Reshaping an antibody against DNA polymerase III subunit delta

The starting design is an antibody Fv, a paired heavy-chain and light-chain variable domain, set against a largely helical sequence from the Rhodobacterales DNA polymerase III subunit delta. All structures and binding effects here are computed estimates that would need checking by experiment. Residues are numbered sequentially along each chain.

Target: MLDILTYIAGIDRPKLLVKAARIGADTYHRDRHLPRLLRSAGAPKSALSLLKLAEIEADLNTQRVAKDATYSVTRHVAVLSAIVGEARLMQAAARE

Starting design: VH: EVQLVESGGGLVKPGGSLKLSCAASGFTFSKASMSWVRQSPEKRLEWVAEVFINGGITYYPDTLTGRFTISRDNAKNTLYLEMTSLRSEDTAMYYCASATNARYYWGQGTLVTVSA VL: DIVMTQSPSSLAVSVGEKVTMSCRSSQSLLSELLGLNALAWFQQKPGQSPKMLIYWASRRQSGVPDRFTGSGSGTDFTLTISSVQAEDLAVYYCKQFKRGDTFGGGTKLEIK

Co-folded model of the target and the binder:
């Protein structure tokens, strides 16, 4: 069964990339970081933001595996950090 | 109130085909992942198919790949399961399931019986 | 595929007793990205559809009584009912959702 958090739980990436993303999530601020990552004027609700970030992340991972010259590890870490940050926010809201 | 109502079950001979439907209401269908889960007469639960919220990504267990096709019509709030080449071991209660807002909902099921 | 094994297959207890049942996976259910275990517990009362009790190994769904507790990590998980009530008569299933979905065989709880 796939909701967006379940999809994210199945993401399997190299351990160093995951570690960097989790550290980056500790300083993630959605109002500051999310518009730049999504190339949008605002910060959509967490569920929509996670969907958009997951699409971007999938493209970045395809670039990484294909060793594409345009691949940016810095951008990949930033996107994964935002995914972790948004997932934390969404799970915190669900507890209410 | 979330409701999932399955239909389309029935008796079919081996090798036959069926198309199940699930009418959904009480939530934003286009933002929910949808799945089919079946329960055998022996009460074993088995995931049959899932479709991601955008409809373009589908998943099946390896044992069922090629025989079953999940699809969704977000305009009609309806989930489908197309089953072909049915076998006696496909006899089960077929449930529609939805995951939305960290909640998991099941329909009441539709019975599929595959028997000569 | 990840294989899910539940034990015991059935048990019978009296109202008020504590019940513990086990769910074991063939592979770790820990999502390293999220730091959470992709395991859910479902309750199926006679004649009813399954209902989710526990999500992410330990998080109760809204409306689930506090007597239901999920615990464990990695490959070993436990559902505990601290003081069984008559309405807890059901089959209990665990399900992994890290790679597809796989259900355990269930634990049938009977009330003496």
């Amino acid at each position: 069964m796939l909701d967006i958090l379940t999809y994210i739980a199945g993401i399997d990436r190299p351990k160093l990339l995951v570690k960097a993303a989790r550290i980056g999530a500790d300083t993630y601020h959605r109002d500051r970081h999310l518009p730049r990552l999504l190339r949008s004027a605002g910060a959509p609700k967490s569920a929509l933001s996670l969907l958009k970030l997951a699409e971007i992340e999938a493209d970045l991972n395809t670039q990484r595996v294909a060793k594409d010259a345009t691949y940016s590890v810095t951008r990949h870490v930033a996107v994964l950090s935002a995914i972790v940050g948004e997932a934390r926010l969404m799970q915190a809201a669900a507890r209410e | 109130e979330v409701q999932l109502v399955e239909s389309g079950g029935g008796l079919v001979k081996p090798g036959g085909s069926l198309k199940l439907s699930c009418a959904a209401s009480g939530f934003t269908f286009s933002k929910a992942s949808m799945s089919w889960v079946r329960q055998s007469p022996e009460k074993r639960l088995e995931w049959v198919a899932e479709v991601f919220i955008n409809g373009g990504i589908t998943y099946y267990p390896d044992t069922l790949t090629g025989r079953f096709t999940i699809s969704r019509d977000n305009a009609k709030n309806t989930l489908y399961l197309e089953m072909t080449s049915l076998r006696s071991e496909d006899t089960a209660m077929y449930y529609c399931a939805s995951a939305t807002n960290a909640r998991y909902y099941w329909g009441q099921g539709t019975l599929v019986t595959v028997s000569a | 595929d990840i294989v899910m094994t539940q034990s015991p297959s059935s048990l019978a207890v009296s109202v008020g007793e504590k019940v513990t049942m086990s769910c074991r996976s063939s592979q770790s259910l820990l999502s390293e990205l999220l730091g959470l275990n992709a395991l859910a517990w479902f309750q199926q009362k006679p004649g009813q559809s399954p209902k989710m009790l526990i999500y992410w190994a330990s998080r109760r769904q809204s409306g689930v009584p506090d007597r239901f507790t999920g615990s464990g990590s990695g490959t070993d998980f436990t559902l505990t009912i601290s003081s069984v009530q008559a309405e807890d008569l059901a089959v209990y299933y665990c399900k992994q959702f890290k790679r597809g979905d796989t259900f355990g065989g269930g634990t049938k709880l009977e009330i003496k």

The heavy chain holds the target's N-terminus: its Ser33 and Glu50 hydrogen-bond to the backbone there, while its Phe52 rests on target Ile4, Tyr7 and Leu51. Light-chain Leu33 and Leu34 cover a hydrophobic patch including target Ile8, Ala9, Ile11, Leu80 and Val84, and light-chain Arg99 forms a salt bridge with target Asp12. Each mutant is built on and compared with the baseline, the best design so far.

Problem: Is binding impaired by heavy-chain Ser33Gly?

Solution: Not at all; it is predicted to improve. In CDR-H1, serine lies against target Leu2 and hydrogen-bonds to its backbone. Glycine makes a backbone-to-backbone bond instead, perhaps because losing the side chain lets the main chains approach. This mutant becomes the baseline.

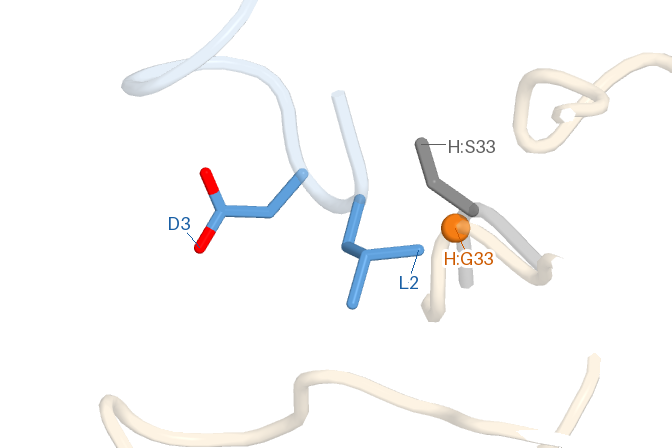
Heavy-chain Ser33Gly beside target Leu2 and Asp3, with the old side chain gray, the new residue orange and the target blue. In every panel, a dashed line is a polar contact in that particular model; the text goes by what most predictions agree on, which may be fewer bonds.

Problem: How would heavy-chain Glu50Thr + light-chain Leu33Ile + light-chain Arg59Leu change the interaction?

Solution: It would be expected to weaken it. Thr50 keeps the hydrogen bond to target Met1's backbone but no longer packs against Leu2. Ile33, in CDR-L1, trades target Ile11 and Leu80 for Ile8 and Val18, and position 59 stays peripheral. The altered packing may be responsible, and the baseline stands.

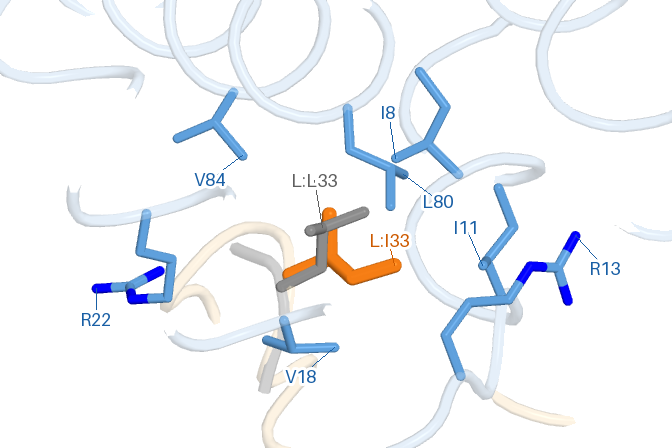
Light-chain Leu33Ile among target Ile8, Ile11, Val18, Arg22, Leu80 and Val84.

Problem: What does heavy-chain Phe52Leu + heavy-chain Ile53Phe + light-chain Phe97Tyr do to binding?

Solution: It enhances predicted binding. In CDR-H2, Leu52 keeps target Ile4 and exchanges Leu51 for Asp3, while Phe53 settles onto Leu51, which isoleucine only grazed. Tyr97, in CDR-L3, adds target Met1 to its Thr6 contact. Moving the ring along CDR-H2 may fit the hydrophobic surface better, though no substitution is isolated. All three carry forward.

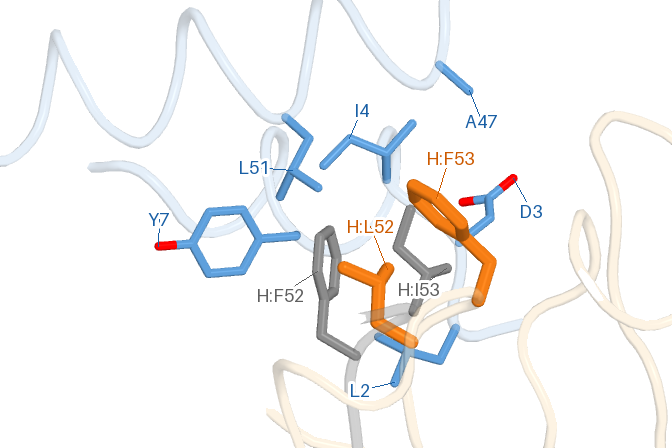
Heavy-chain Phe52Leu + Ile53Phe with target Leu2, Asp3, Ile4, Tyr7, Ala47 and Leu51.

Problem: What consequence does heavy-chain Gly33Ser + Tyr59Val + Ala99Val have for binding?

Solution: Modelled binding becomes weaker. Ser33 hydrogen-bonds to the backbone of target Leu2, which glycine only brushes in this baseline. Val59 keeps Leu2 but loses Tyr7, Val99 touches Met1 as alanine did, and light-chain Leu34 loses its backbone bond to target Arg22. The result agrees with the earlier preference for glycine, but the lost contacts could also explain it. The baseline stays.

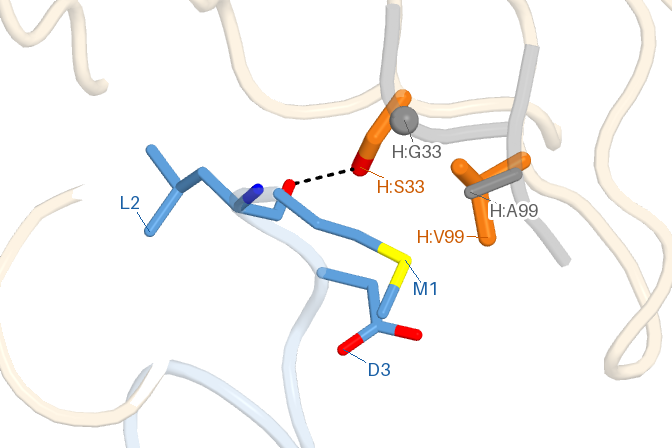
Heavy-chain Ala99Val + Gly33Ser around target Met1, Leu2 and Asp3.

Problem: Is binding impaired by heavy-chain Ile57His?

Solution: No, it is predicted to be preserved. This CDR-H2 isoleucine leans on target Tyr7, whereas histidine only skims Leu51 and Glu55. That contact with Tyr7 seems dispensable, but with no gain the baseline keeps isoleucine.

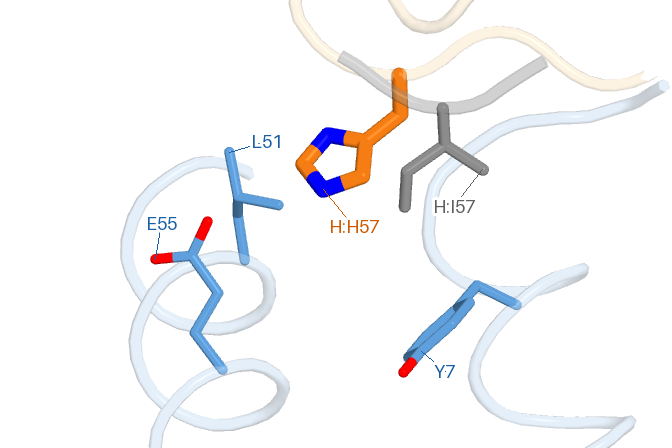
Heavy-chain Ile57His near target Tyr7, Leu51 and Glu55.

Problem: How would heavy-chain Val51Glu + heavy-chain Leu52Asp + light-chain Tyr97Asn change the interaction?

Solution: It would likely weaken it. Val51 hardly reaches target Leu2, but Leu52 sits on Asp3 and Ile4, and neither acidic replacement holds a steady contact. Asn97 keeps target Thr6 and loses Met1. Heavy-chain Phe53 and Asn54 pick up packing, apparently too little. Carboxylates plausibly suit neither greasy Ile4 nor negative Asp3. The baseline is retained.

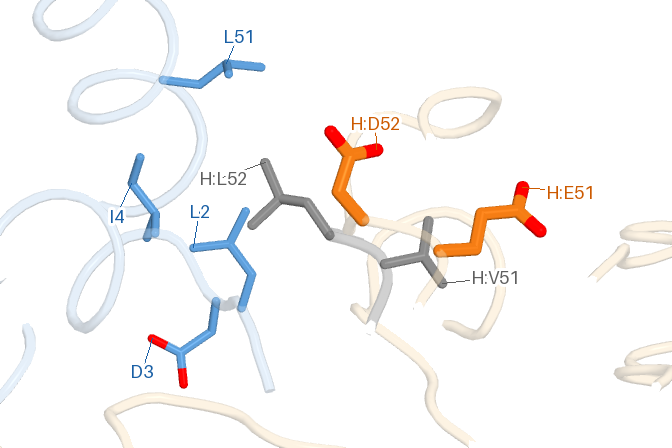
Heavy-chain Leu52Asp + Val51Glu with target Leu2, Asp3, Ile4 and Leu51.

Problem: What does heavy-chain Thr100Glu + light-chain Gly35Glu + light-chain Ala38Gln do to binding?

Solution: It strengthens computed binding. Gly35 in CDR-L1 scarcely meets target Arg22, while glutamate lies along it and forms a salt bridge, although light-chain Leu34 loses its backbone bond to that arginine. Gln38 newly brushes target Thr6, Ala9 and Gly10, and position 100 stays marginal beside Asp3. The charge pair is the likeliest contributor, without being tested alone. This is the new baseline.

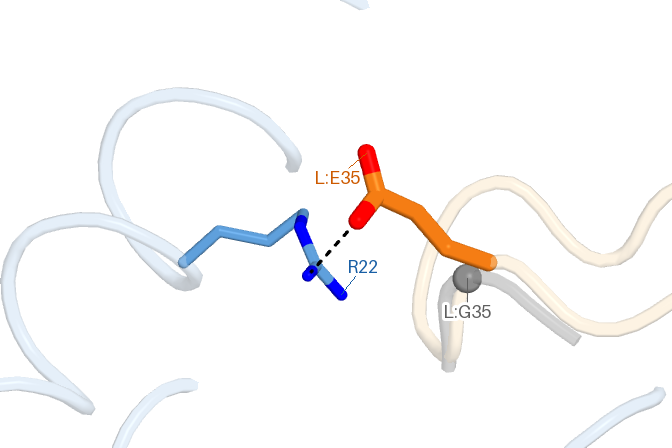
Light-chain Gly35Glu beside target Arg22.

Problem: What consequence does heavy-chain Phe53Leu + heavy-chain Glu100Asn + light-chain Leu36Trp have?

Solution: Predicted binding becomes weaker. Leu53 gives up the ring's hold on target Ala47 and Leu51 and merely grazes Ile4, while position 100 remains marginal. Trp36 spreads over target Leu5, Ala87 and Gln91, where leucine barely reached Gln91. That new packing may not repay the loss of Phe53, or its bulk may disturb CDR-L1. The baseline holds.

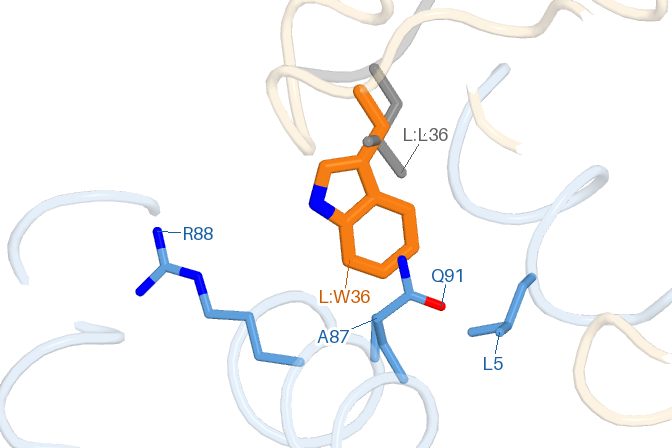
Light-chain Leu36Trp with target Leu5, Ala87, Arg88 and Gln91.

Problem: Is binding impaired by heavy-chain Glu50Tyr + heavy-chain Tyr59Met + light-chain Gln38Asn?

Solution: Yes, in the prediction it is. Tyr50 loses glutamate's hydrogen bond to the target Met1 backbone and its packing on Leu2. Met59 shifts from Leu2 to Tyr7, and the shorter Asn38 only brushes Ala9. Heavy-chain Leu52 and Phe53 also lose contacts, suggesting a looser grip around the N-terminus. Nothing carries forward.

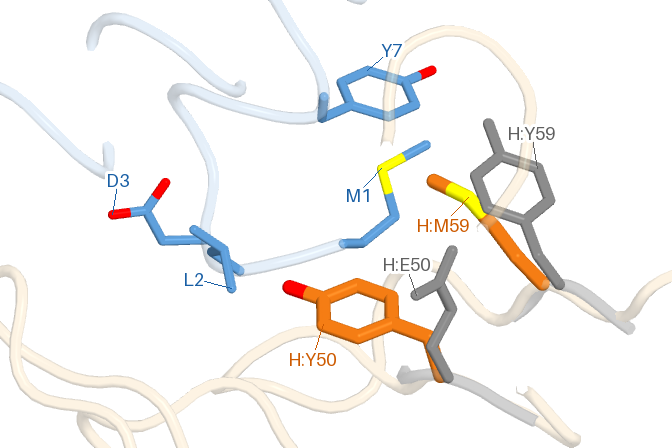
Heavy-chain Glu50Tyr + Tyr59Met around target Met1, Leu2, Asp3 and Tyr7.

Problem: How would heavy-chain Asn54Asp change the interaction?

Solution: It likely wouldn't change it. Both side chains only skim target Leu51 from CDR-H2, so the added charge probably stays in solvent. The baseline keeps asparagine.

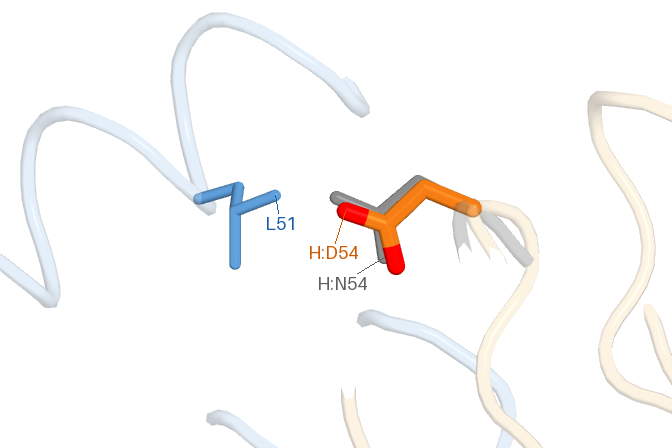
Heavy-chain Asn54Asp near target Leu51.

Problem: What does light-chain Arg59Asn do to binding?

Solution: It leaves modelled binding about the same. This CDR-L2 arginine hydrogen-bonds to target Gln91 but sits near the like-charged Arg95, and asparagine steadily touches neither. The lost bond and relieved repulsion may cancel. The baseline is unchanged.

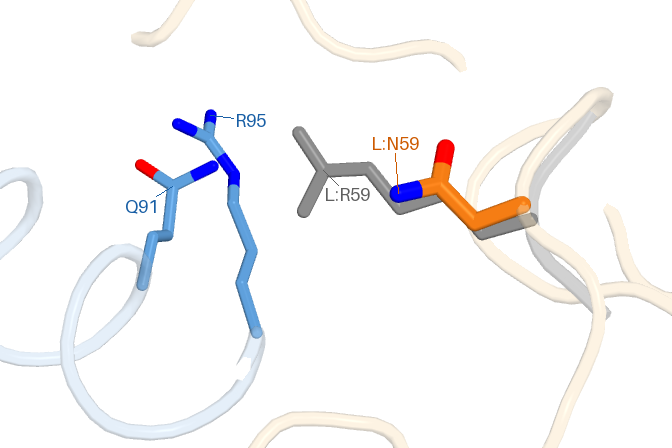
Light-chain Arg59Asn with target Gln91 and Arg95.

Problem: What consequence does heavy-chain Glu50Leu + heavy-chain Asn101Phe + light-chain Leu34Ile have?

Solution: Computed binding becomes much weaker. Leu50 keeps target Leu2 but cannot hydrogen-bond to Met1. In CDR-H3, Phe101 moves from target Ala94 to Ala47 and Met90 and loses the backbone bond to Asp3, while heavy-chain Phe53 loses Ala47. Ile34 keeps target Ala9 but drops Ile8. Hydrophobic bulk seems a poor trade for these polar anchors, though blame cannot be apportioned. The baseline stays.

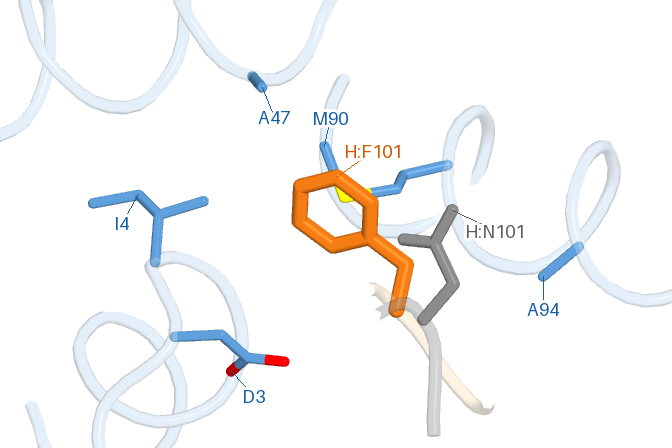
Heavy-chain Asn101Phe among target Asp3, Ile4, Ala47, Met90 and Ala94.

Problem: Is binding impaired by light-chain Leu36Thr?

Solution: No, it is expected to hold steady. Either side chain makes only glancing contact with target Gln91. Nearby, the backbone bond to target Arg22 passes from light-chain Leu33 to Glu32, and light-chain Trp56 gains Gln91 as Arg59 loses it. These shifts appear to balance, and the baseline keeps leucine.

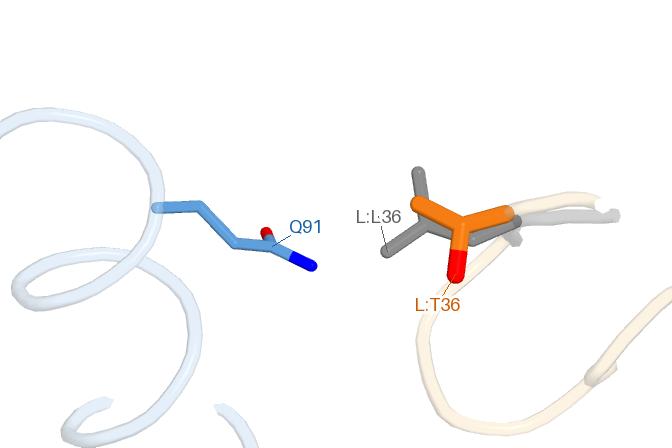
Light-chain Leu36Thr beside target Gln91.

Problem: How would heavy-chain Asn54Asp + Ala99Asp + Tyr104Asn change the interaction?

Solution: It is predicted to make little difference. Asp54 again only skims target Leu51. Within CDR-H3, Asn104 loses tyrosine's packing on target Met1, but Asp99 now meets Met1 more fully than alanine did, and Asn101 gains a bond to the target Met90 backbone. The gains may offset the loss, and the baseline remains.

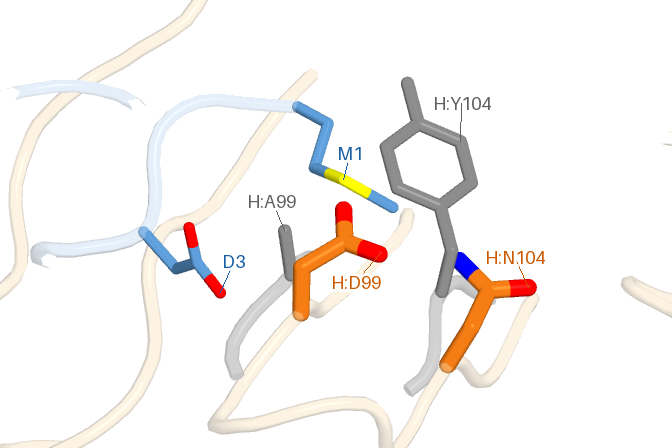
Heavy-chain Ala99Asp + Tyr104Asn near target Met1 and Asp3.

Problem: What does heavy-chain Leu52Trp + light-chain Leu34Val + light-chain Glu35Leu do to binding?

Solution: It severely impairs predicted binding. Trp52 extends from target Leu2 to Asp3, Ile4 and Tyr7, but heavy-chain Phe53 loses Ala47 and Ile57 loses Tyr7, which hints at crowding. Val34 drops target Ile8, and Leu35 still lies against Arg22 but cannot pair with its charge. Any of these could contribute, and none is kept.

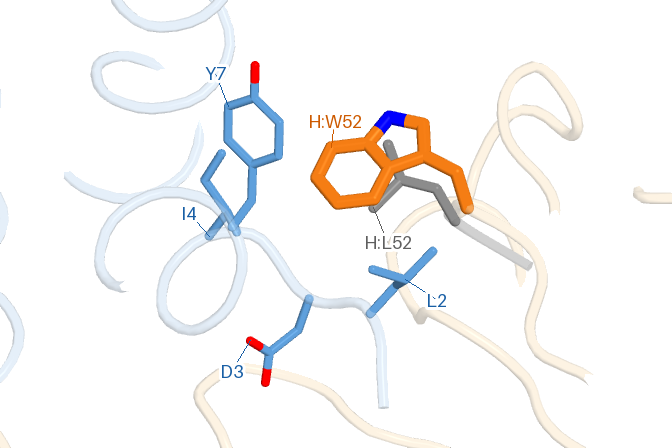
Heavy-chain Leu52Trp with target Leu2, Asp3, Ile4 and Tyr7, the old binder laid onto the new pose.

Problem: What consequence does heavy-chain Lys31Asp have?

Solution: Essentially none is predicted. Lysine in CDR-H1 has no steady partner, while aspartate forms a salt bridge with target Lys45. An exposed charge pair may earn little in water, and light-chain Arg59 also loses its bond to target Gln91. The baseline keeps lysine.

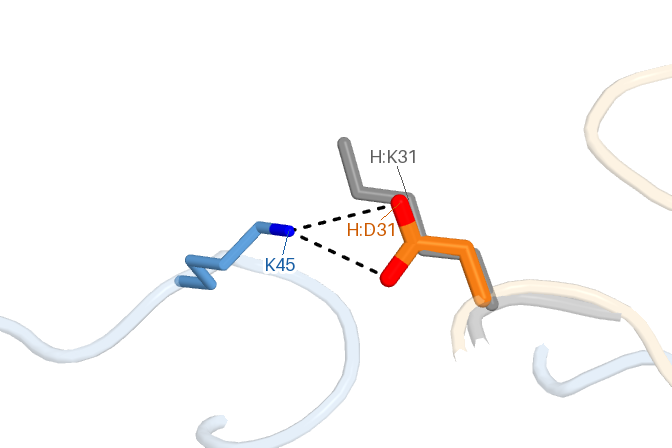
Heavy-chain Lys31Asp beside target Lys45.

Problem: Is binding impaired by light-chain Leu29Val + Arg59Asn + Lys98Leu?

Solution: On the contrary, modelled binding is enhanced. Position 29 stays clear of the target, and Leu98 brushes target Ala9 and Gly10, where lysine had no steady contact. Asn59 sheds both the Gln91 bond and the like-charge approach to Arg95. Light-chain Leu36 and Trp56 gain packing on target Gln91, and light-chain Met52 on Met1. Since Arg59Asn alone was neutral, the other substitutions or the combination probably matter, though their direct contacts explain little. All three are kept.

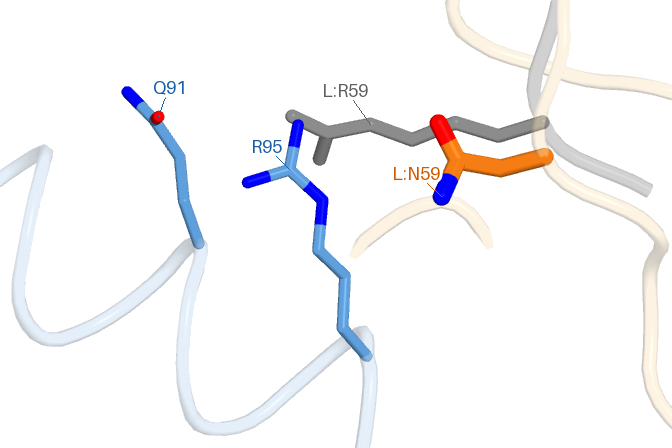
Light-chain Arg59Asn near target Gln91 and Arg95.

That mutant is the best overall, with a confidently modelled interface and far better predicted binding than the start. It carries heavy-chain Ser33Gly + Phe52Leu + Ile53Phe + Thr100Glu and light-chain Leu29Val + Gly35Glu + Ala38Gln + Arg59Asn + Phe97Tyr + Lys98Leu.

Final design: VH: EVQLVESGGGLVKPGGSLKLSCAASGFTFSKAGMSWVRQSPEKRLEWVAEVLFNGGITYYPDTLTGRFTISRDNAKNTLYLEMTSLRSEDTAMYYCASAENARYYWGQGTLVTVSA VL: DIVMTQSPSSLAVSVGEKVTMSCRSSQSVLSELLELNQLAWFQQKPGQSPKMLIYWASNRQSGVPDRFTGSGSGTDFTLTISSVQAEDLAVYYCKQYLRGDTFGGGTKLEIK

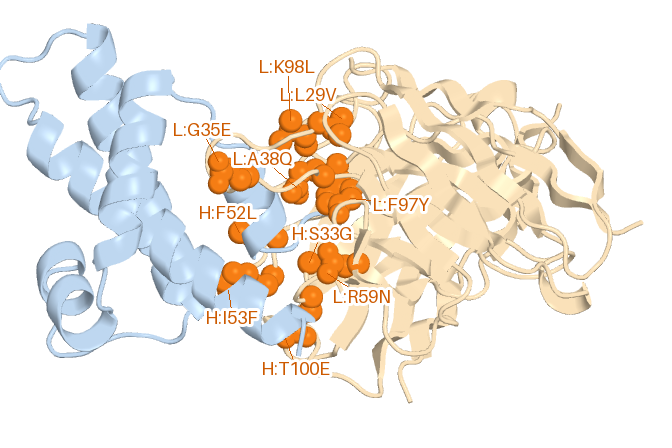
The final complex, target pale blue and binder pale orange, with side chains that differ from the start as orange spheres.

What does this target want? At its N-terminus, the predictions favor a snug, partly polar pocket: heavy-chain Gly33 leaving room, Glu50 bonding to the Met1 backbone, and the backbone of heavy-chain residues 101 and 102 bonding to Asp3. They favor a medium hydrophobe at heavy-chain 52 against target Leu2, an aromatic at 53 over Ala47 and Leu51, and light-chain Tyr97 on Met1 and Thr6.

On the light chain, they favor Leu33 and Leu34 over the patch around target Ile8, Ile11 and Val84, and Glu35 opposite target Arg22. Light-chain Trp56 on target Leu5 and Arg99 paired with Asp12 persist from start to finish, though neither was varied.

The predictions argue against replacing heavy-chain Glu50, putting acid or tryptophan at heavy-chain 52, using beta-branched residues at light-chain 33 or 34, and giving up the Arg22 salt bridge, with the caveat that each was tried alongside other substitutions. Single changes at heavy-chain 31, 54 and 57 or light-chain 36 and 59 make little predicted difference.